# Mutating a minibinder against phosphorylated carbohydrates phosphatase

The target is phosphorylated carbohydrates phosphatase, and the chain used here may be a single domain of it.

Target sequence: MSAILFGSISTLADTSELQRTAFNDAFSQHGLDWSWSREDYRSMLGSNGGAQRIADYAETRGEDVDAAAVHATKSEKFRSLLSERGATARPGVAETVEAARASGTKLGFVTTTSAENVEAVLSALAPTVAREHFDVVISADDAPQGKPDPASYQVALERLGESADDCVAVEDNEGGVAAATAAGITVVAFPNENTADGTFTSATEKVESLDPARLESLTSARS

The binder is a 65-residue helical minibinder.

Starting sequence: MPHMTEKERLYALLRRLFELLFELRAEKRAAGGSGPDAEDIEERIENVRRMIRDVMAALRALEAQ

The predicted pose of the binder on its target:
């Protein structure tokens, strides 16, 4: 048996503009005179999660804000935008899901985001990519530590009943590549516009589109 | 050397500074969150925050032109 493991929301769909819109809408709702351009948002993606990103930005402006409250508003707006606009799978993702299902290769969605965000993204991608397509879905509450710690991948392997040697991971950022590598899983870097500058030295290859046949071959290369 | 505008250079620096901030926070957690080593790391974090503030101010000044 083998598995292909997707490491984040942004490996399935490019939600970066919806995320940025959600942040700017949250700022407006909280009375903050902030507006993140694409470049502003991109420059901050190297930091921790969204709440810390808000706190860091507030500090640069000398403002005292409830970063957790603003982030909660942003998360609600992000899910609302996904519901209203839907999402489109990234190049080769839909084909990879279809090919894996046809061949009996297991699929995992191994994230550090909330279960609510996972559900929102999968609902927005349906029916092309849907929750029912995944043999395992890991969200923030399922693992004791987030990436780059391997815990989320280790939980995924345990639940799948698969050896790391029989799996390939798809990741779009350095922390995700590090997490998969630390779990002993062959990883393909699939960066987006925001992570394209990464070196991804621990990844087997760096691709702009997923090739289902190539991913399948990587699941068996070590066995 | 690539032909980068001043704005492009500032955004590239800003991205690196946010990455450094993340790395330093991870280093602080590994040091136990307190004590002399953590205090030294916190000073480095504060310096990076100051640098981020300066770069963002420079970017705002360019956009006002």
């Amino acid at each position: 048996m083998s598995a292909i493991l997707f490491g984040s929301i942004s490996t399935l769909a490019d939600t970066s503009e919806l995320q940025r819109t959600a942040f700017n809408d949250a700022f407006s709702q909280h009375g903050l005179d902030w507006s993140w351009s694409r470049e502003d948002y991109r420059s901050m993606l190297g930091s921790n999660g969204g709440a810390q990103r808000i706190a860091d930005y507030a500090e640069t402006r000398g403002e005292d804000v409830d970063a957790a409250a603003v982030h909660a508003t942003k998360s609600e707006k992000f899910r609302s935008l996904l519901s209203e606009r839907g999402a489109t799978a990234r190049p080769g993702v839909a084909e990879t899901v279809e090919a894996a299902r046809a061949s009996g290769t297991k699929l995992g969605f191994v994230t550090t985001t909330s279960a609510e965000n996972v559900e929102a993204v999968l609902s927005a991608l349906a029916p092309t990519v849907a929750r029912e397509h995944f043999d395992v879905v890991i969200s923030a509450d399922d693992a004791p530590q987030g990436k780059p710690d391997p815990a989320s991948y280790q939980v995924a392997l345990e639940r799948l009943g698969e050896s790391a040697d029989d799996c390939v991971a798809v990741e779009d950022n350095e922390g995700g590549v590090a997490a998969a590598t630390a779990a002993g899983i062959t990883v393909v870097a699939f960066p987006n516009e925001n992570t394209a500058d990464g070196t991804f030295t621990s990844a087997t290859e760096k691709v702009e589109s997923l090739d289902p046949a190539r991913l399948e071959s990587l699941t068996s290369a070590r066995s | 050397m690539p032909h980068m505008t001043e704005k492009e250079r500032l955004y590239a620096l800003l991205r690196r500074l946010f990455e450094l901030l993340f790395e330093l926070r991870a280093e602080k957690r590994a040091a136990g969150g307190s004590g002399p080593d953590a205090e030294d790391i916190e000073e480095r974090i504060e310096n990076v925050r100051r640098m981020i503030r300066d770069v963002m101010a420079a970017l705002r000044a360019l956009e006002a032109q």

The site on the target combines helical residues (E39, D40, S43, M44, Q52, D56, Y57, E59, T60 and R61) with loop residues (S37, G46, S47, N48, G62, Q145 and P148). Every structure and every shift in binding described here comes from computation, and none has been checked by experiment.

Each design is made by mutating the best one so far, called the parent, and is judged against it. The first parent is the starting sequence, which cannot be placed on the target with confidence.

Design 1. What Y11S produces is weaker predicted binding. The mutation trades a large aromatic side chain in the binder's first helix for a small polar one. Neither version has a reliable position on the target, so contacts cannot explain the loss. The parent keeps Y11.

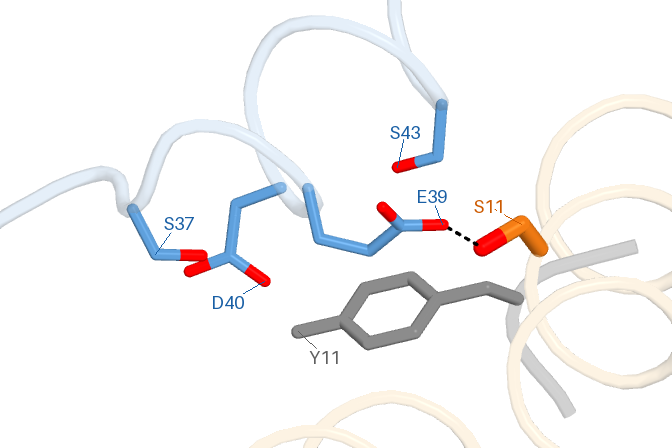
Y11S is shown near target S37, E39, D40 and S43, with the old side chain gray, the new one orange and the target's residues blue. Throughout, dashed lines are the polar contacts of just the one model drawn; the text goes by what most predictions agree on, which may be fewer bonds.

Design 2. R25V likely makes the design a looser binder than its parent. A long, positively charged side chain in the first helix becomes a short, branched, nonpolar one. Valine generally suits helices less well than arginine, which may contribute, but there is again no trustworthy complex to inspect. The mutation is dropped.

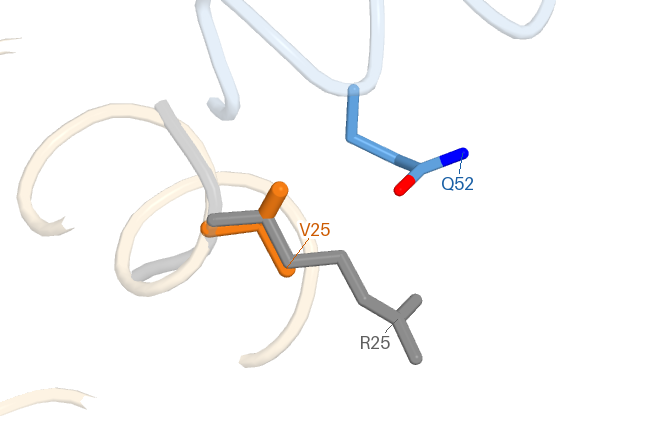
R25V is shown beside target Q52, with the old binder superimposed on the new pose.

Design 3. If the binder takes on L14R, its engagement with the target will likely be impaired. This time the first helix gains a charge where it had a hydrophobic side chain. The binding arrangement is uncertain both before and after, leaving the cause open, and L14 stays.

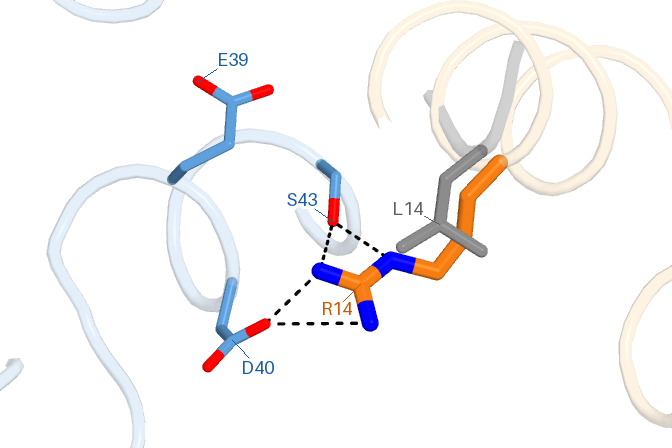
L14R is shown with target E39, D40 and S43.

Design 4. With F18Y, the predicted verdict for binding is improvement. The binder now settles into a well-defined position, with Y18 of its first helix resting against target M44 and S47. Tyrosine keeps the aromatic ring and adds a hydroxyl, which plausibly suits a patch that is part greasy methionine and part polar serine. No hydrogen bond from that hydroxyl is evident, so its exact role is unclear. This design becomes the parent.

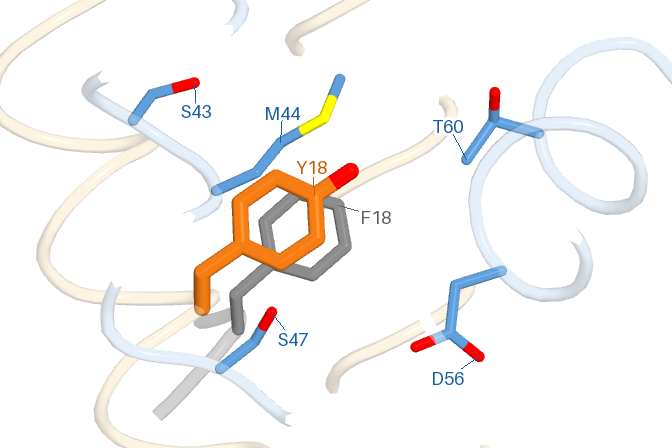
F18Y is shown among target S43, M44, S47, D56 and T60.

Design 5. I52L is predicted to enhance affinity for the target. The position lies in the binder's second helix, and isoleucine and leucine alike only graze target T60, so the contacts do not account for the gain. Leucine favors helices more than isoleucine does and may steady the binder's own fold. I52L is carried forward alongside F18Y.

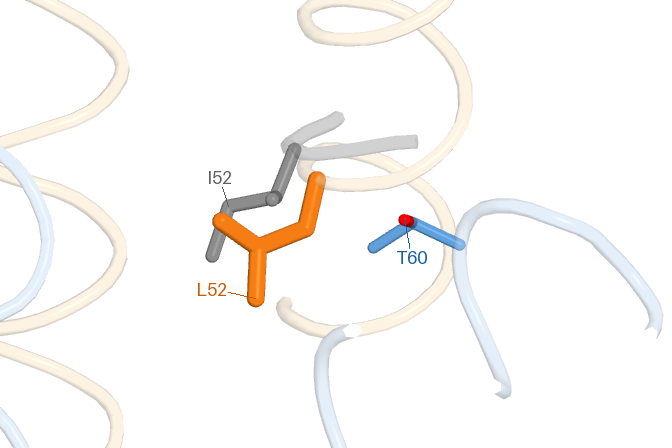
I52L is shown next to target T60.

Design 6. R25L produces far weaker binding in the prediction. In the parent, binder R25 hydrogen-bonds to target N48, lies against Q52 and forms a salt bridge with D56. Leucine has neither the charge nor the hydrogen-bond donors for this polar patch, and the mutant can no longer be placed reliably. Valine also did worse here, which suggests that the position needs arginine's reach and charged tip. R25 is retained.

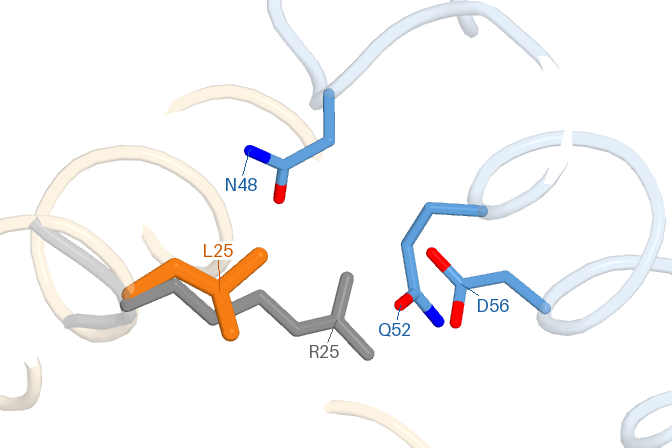
R25L is shown with target N48, Q52 and D56, the variant overlaid on the earlier design's pose.

Design 7. L14Y likely makes for a much looser binder. The parent's L14 sits against target S43, whereas the tyrosine version has no dependable binding arrangement. Both arginine and tyrosine are larger and more polar than leucine, so a reasonable inference is that this spot suits a nonpolar side chain of moderate size. The parent is unchanged.

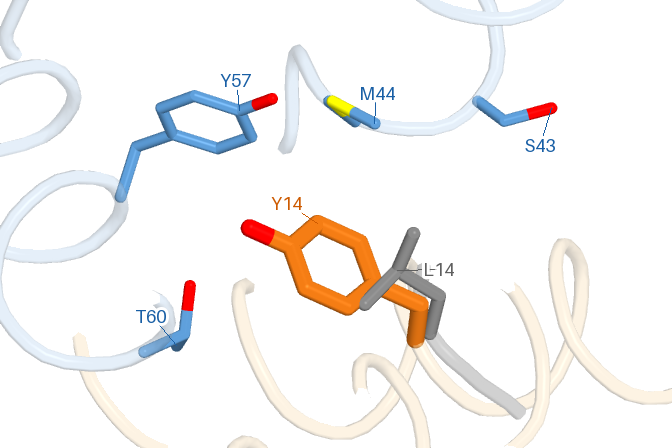
L14Y is shown with target S43, M44, Y57 and T60.

Design 8. If the binder takes on Y11R/R29H, its engagement with the target will likely be enhanced. Both positions are in the first helix. Binder Y11 lay against target E39 and D40 and hydrogen-bonded to D40; R11 keeps the contact with E39 and makes a salt bridge to D40. Binder R29 only brushed target N48, while H29 presses against target Q145 and hydrogen-bonds to it. There are apparent costs elsewhere: binder R15 loses a salt bridge to target D197, and binder E63 comes close to the similarly negative target D40. A positive charge facing two acids is an appealing explanation, but the mutations arrive together and neither can be given the credit alone. Both enter the parent.

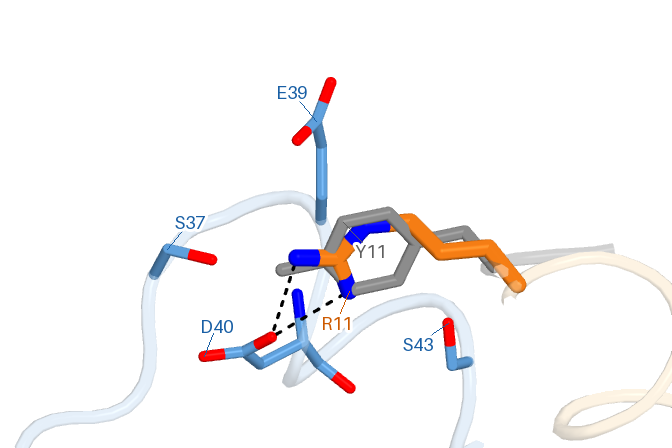
Y11R is shown with target S37, E39, D40 and S43.

Design 9. If R60D is introduced, the computed verdict is severe impairment. Binder R60, in the second helix, donates a hydrogen bond to the backbone of target T60 while sitting near the positive target R61. Charge alone would suggest that an acid belongs here, yet the aspartate version loses its defined placement. Aspartate is short and cannot donate that hydrogen bond, and it may also be unwelcome on a site that is acidic overall. The parent keeps R60.

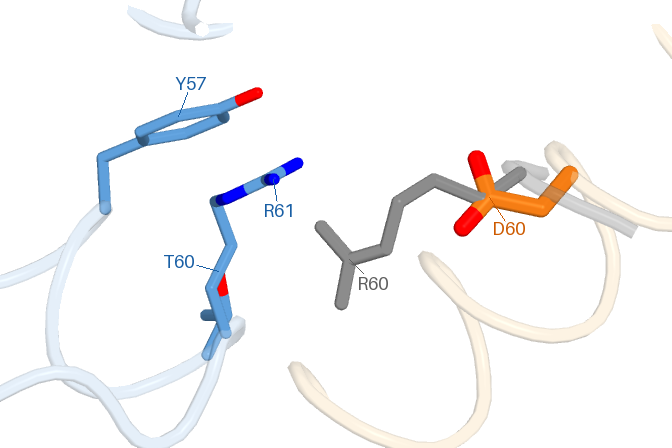
R60D is shown beside target Y57, T60 and R61.

Design 10. F22N is predicted to reduce affinity sharply. In the first helix, binder F22 spreads its ring over target loop residues S47, N48 and P148. Asparagine still meets S47 and N48, and even adds a hydrogen bond to the N48 backbone, but no longer reaches P148. Binder Y18 picks up contact with target G46, while binder R25 loses its hydrogen bond to target N48. The new interactions apparently fail to repay those losses, and the mutation is discarded.

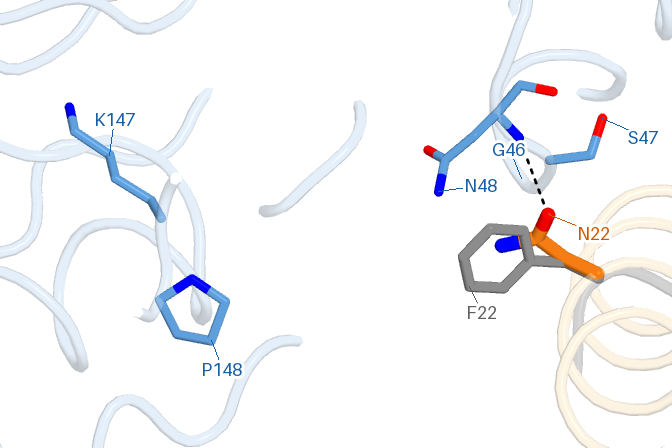
F22N is shown with target G46, S47, N48, K147 and P148.

Design 11. What F22G produces is weaker modelled binding. With no side chain, the position hardly meets target S47 and N48 and loses P148, and binder R25 again gives up its hydrogen bond to target N48. The shared losses suggest that the ring both covers the proline and helps keep the nearby polar interaction in place. The contacts do not show why glycine costs less than asparagine, although partly burying an amide may carry its own penalty. F22 stays.

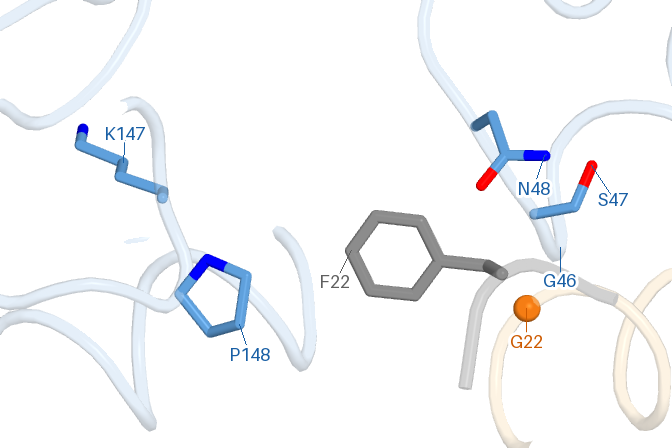
F22G is shown with target G46, S47, N48, K147 and P148.

Design 12. R15Q likely loosens the binder's hold relative to the parent. Arginine and glutamine at this first-helix position both lean on target S43, so the direct contacts offer no explanation. The mutation does remove a positive charge, which may be attracted to the acidic target surface even without a salt bridge. It is not carried forward.

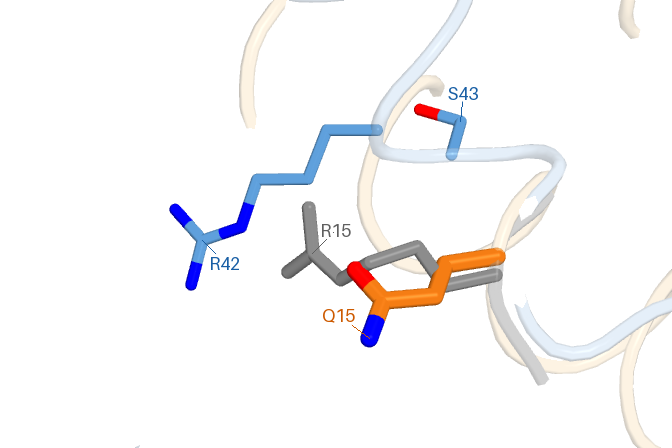
R15Q is shown next to target R42 and S43.

Design 13. With R15M, the binder's engagement will likely be greatly impaired. Where R15 rested on target S43, methionine leaves the whole binder without a convincing placement. Methionine is long and flexible, so those properties alone seem insufficient. Taken with the glutamine result, this suggests that losing the charge hurts and that losing polarity as well hurts more. The parent keeps R15.

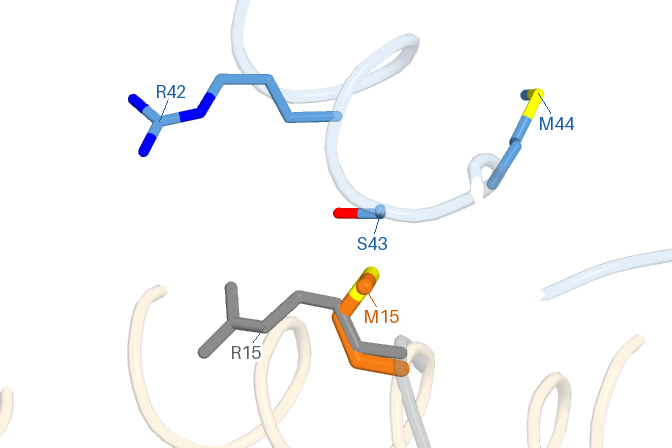
R15M is shown with target R42 and S43, the variant superimposed on the earlier design's pose.

Design 14. For E19S, the predicted verdict is essentially no change in binding. Binder E19, in the first helix, lies against target G46, and the shorter serine only skims it. That contact seems to contribute little, or else its loss is offset by removing a negative charge. With no clear gain, the parent stays as it is.

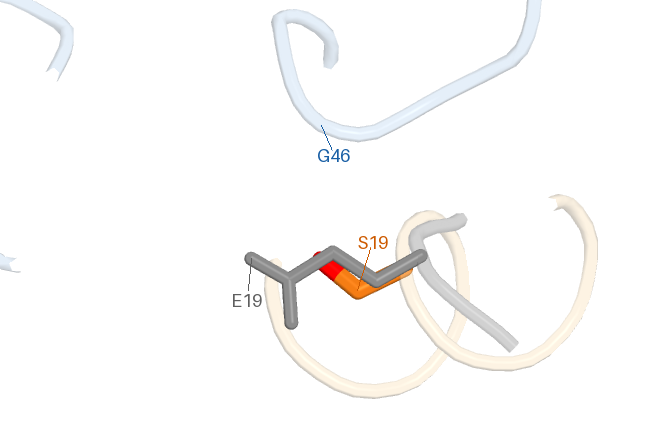
E19S is shown beside target G46.

Design 15. M56W, compared with the parent, is predicted to enhance affinity. Binder M56, in the second helix, contacts target Y57 and T60. Tryptophan keeps both and extends to target D40 and M44, bridging two helical stretches of the site. The first helix gains too: binder R11 now also packs against target D40, and binder Y18 adds contact with target S43 and a backbone hydrogen bond with target S47. The broad indole ring probably fills space that methionine left open and helps seat its neighbors. This design becomes the parent.

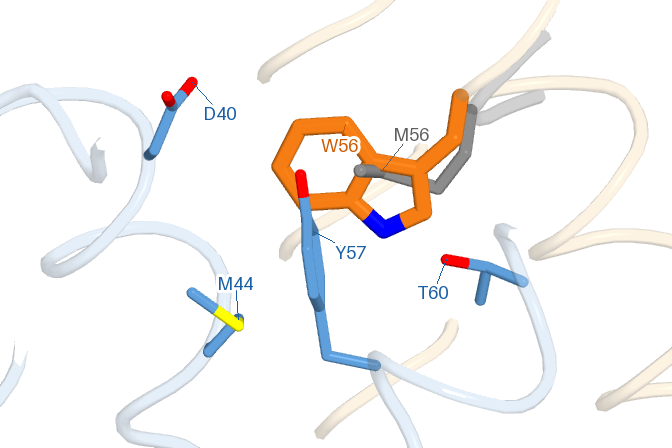
M56W is shown among target D40, M44, Y57 and T60.

Design 16. R11K/L14A is expected to produce far weaker binding. In the parent, binder R11 lies along target E39 and D40 with a salt bridge to D40, and binder L14 touches target S43. The double mutant has no reliable position on the target. Lysine keeps the charge but lacks arginine's flat, hydrogen-bonding guanidinium group, while alanine removes most of leucine's packing surface. Either change or both could be responsible, and neither is kept.

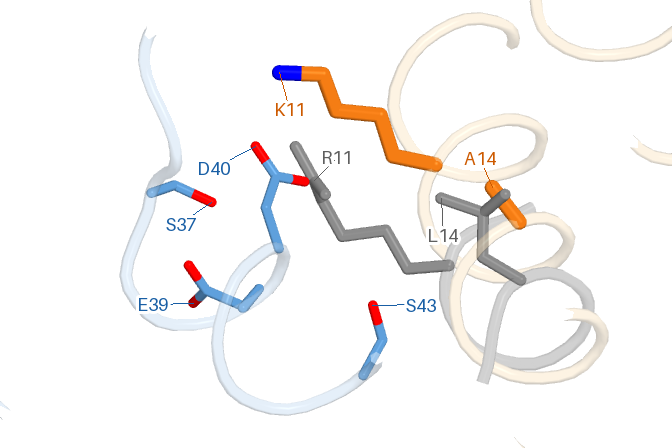
R11K/L14A is shown with target S37, E39, D40 and S43.

The best design overall is design 15, which carries Y11R/F18Y/R29H/I52L/M56W. It is predicted to bind far better than the starting sequence, and its interface is modelled with confidence.

Final sequence: MPHMTEKERLRALLRRLYELLFELRAEKHAAGGSGPDAEDIEERIENVRRMLRDVWAALRALEAQ

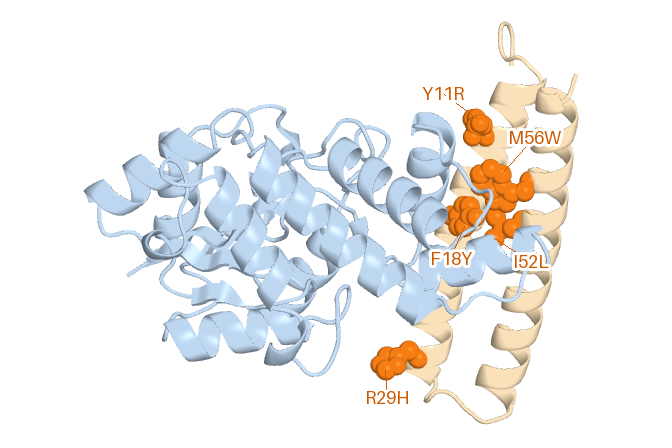
The whole final complex is shown with the target pale blue, the binder pale orange and the side chains that differ from the start as orange spheres.

For this target, the predictions favor an aromatic center flanked by arginines. The center consists of tyrosine at binder position 18 against target S43, M44 and S47; phenylalanine at 22 over target S47, N48 and P148; and tryptophan at 56 across target D40, M44, Y57 and T60. Leucine is preferred at 14, beside target S43, and at 52, where it may act through the binder's fold.

Around that center, the favored binder pairs R11 with target D40, R25 with target D56 and N48, and R53 with target E59, although position 53 is never varied. It also keeps R15 against target S43 and R60 hydrogen-bonded to target T60. Binder H29 is supported only in combination with R11 and is not among the final design's main contacts, while position 19 accepts glutamate or serine.

The predictions disfavor nonpolar replacements for binder R25, neutral ones for R15, an acid at 60, loss of the ring at 22, larger polar residues at 14, serine at 11, and lysine at 11 together with alanine at 14. They also caution against giving up an existing interaction for one new hydrogen bond or for relief of one like-charge pairing.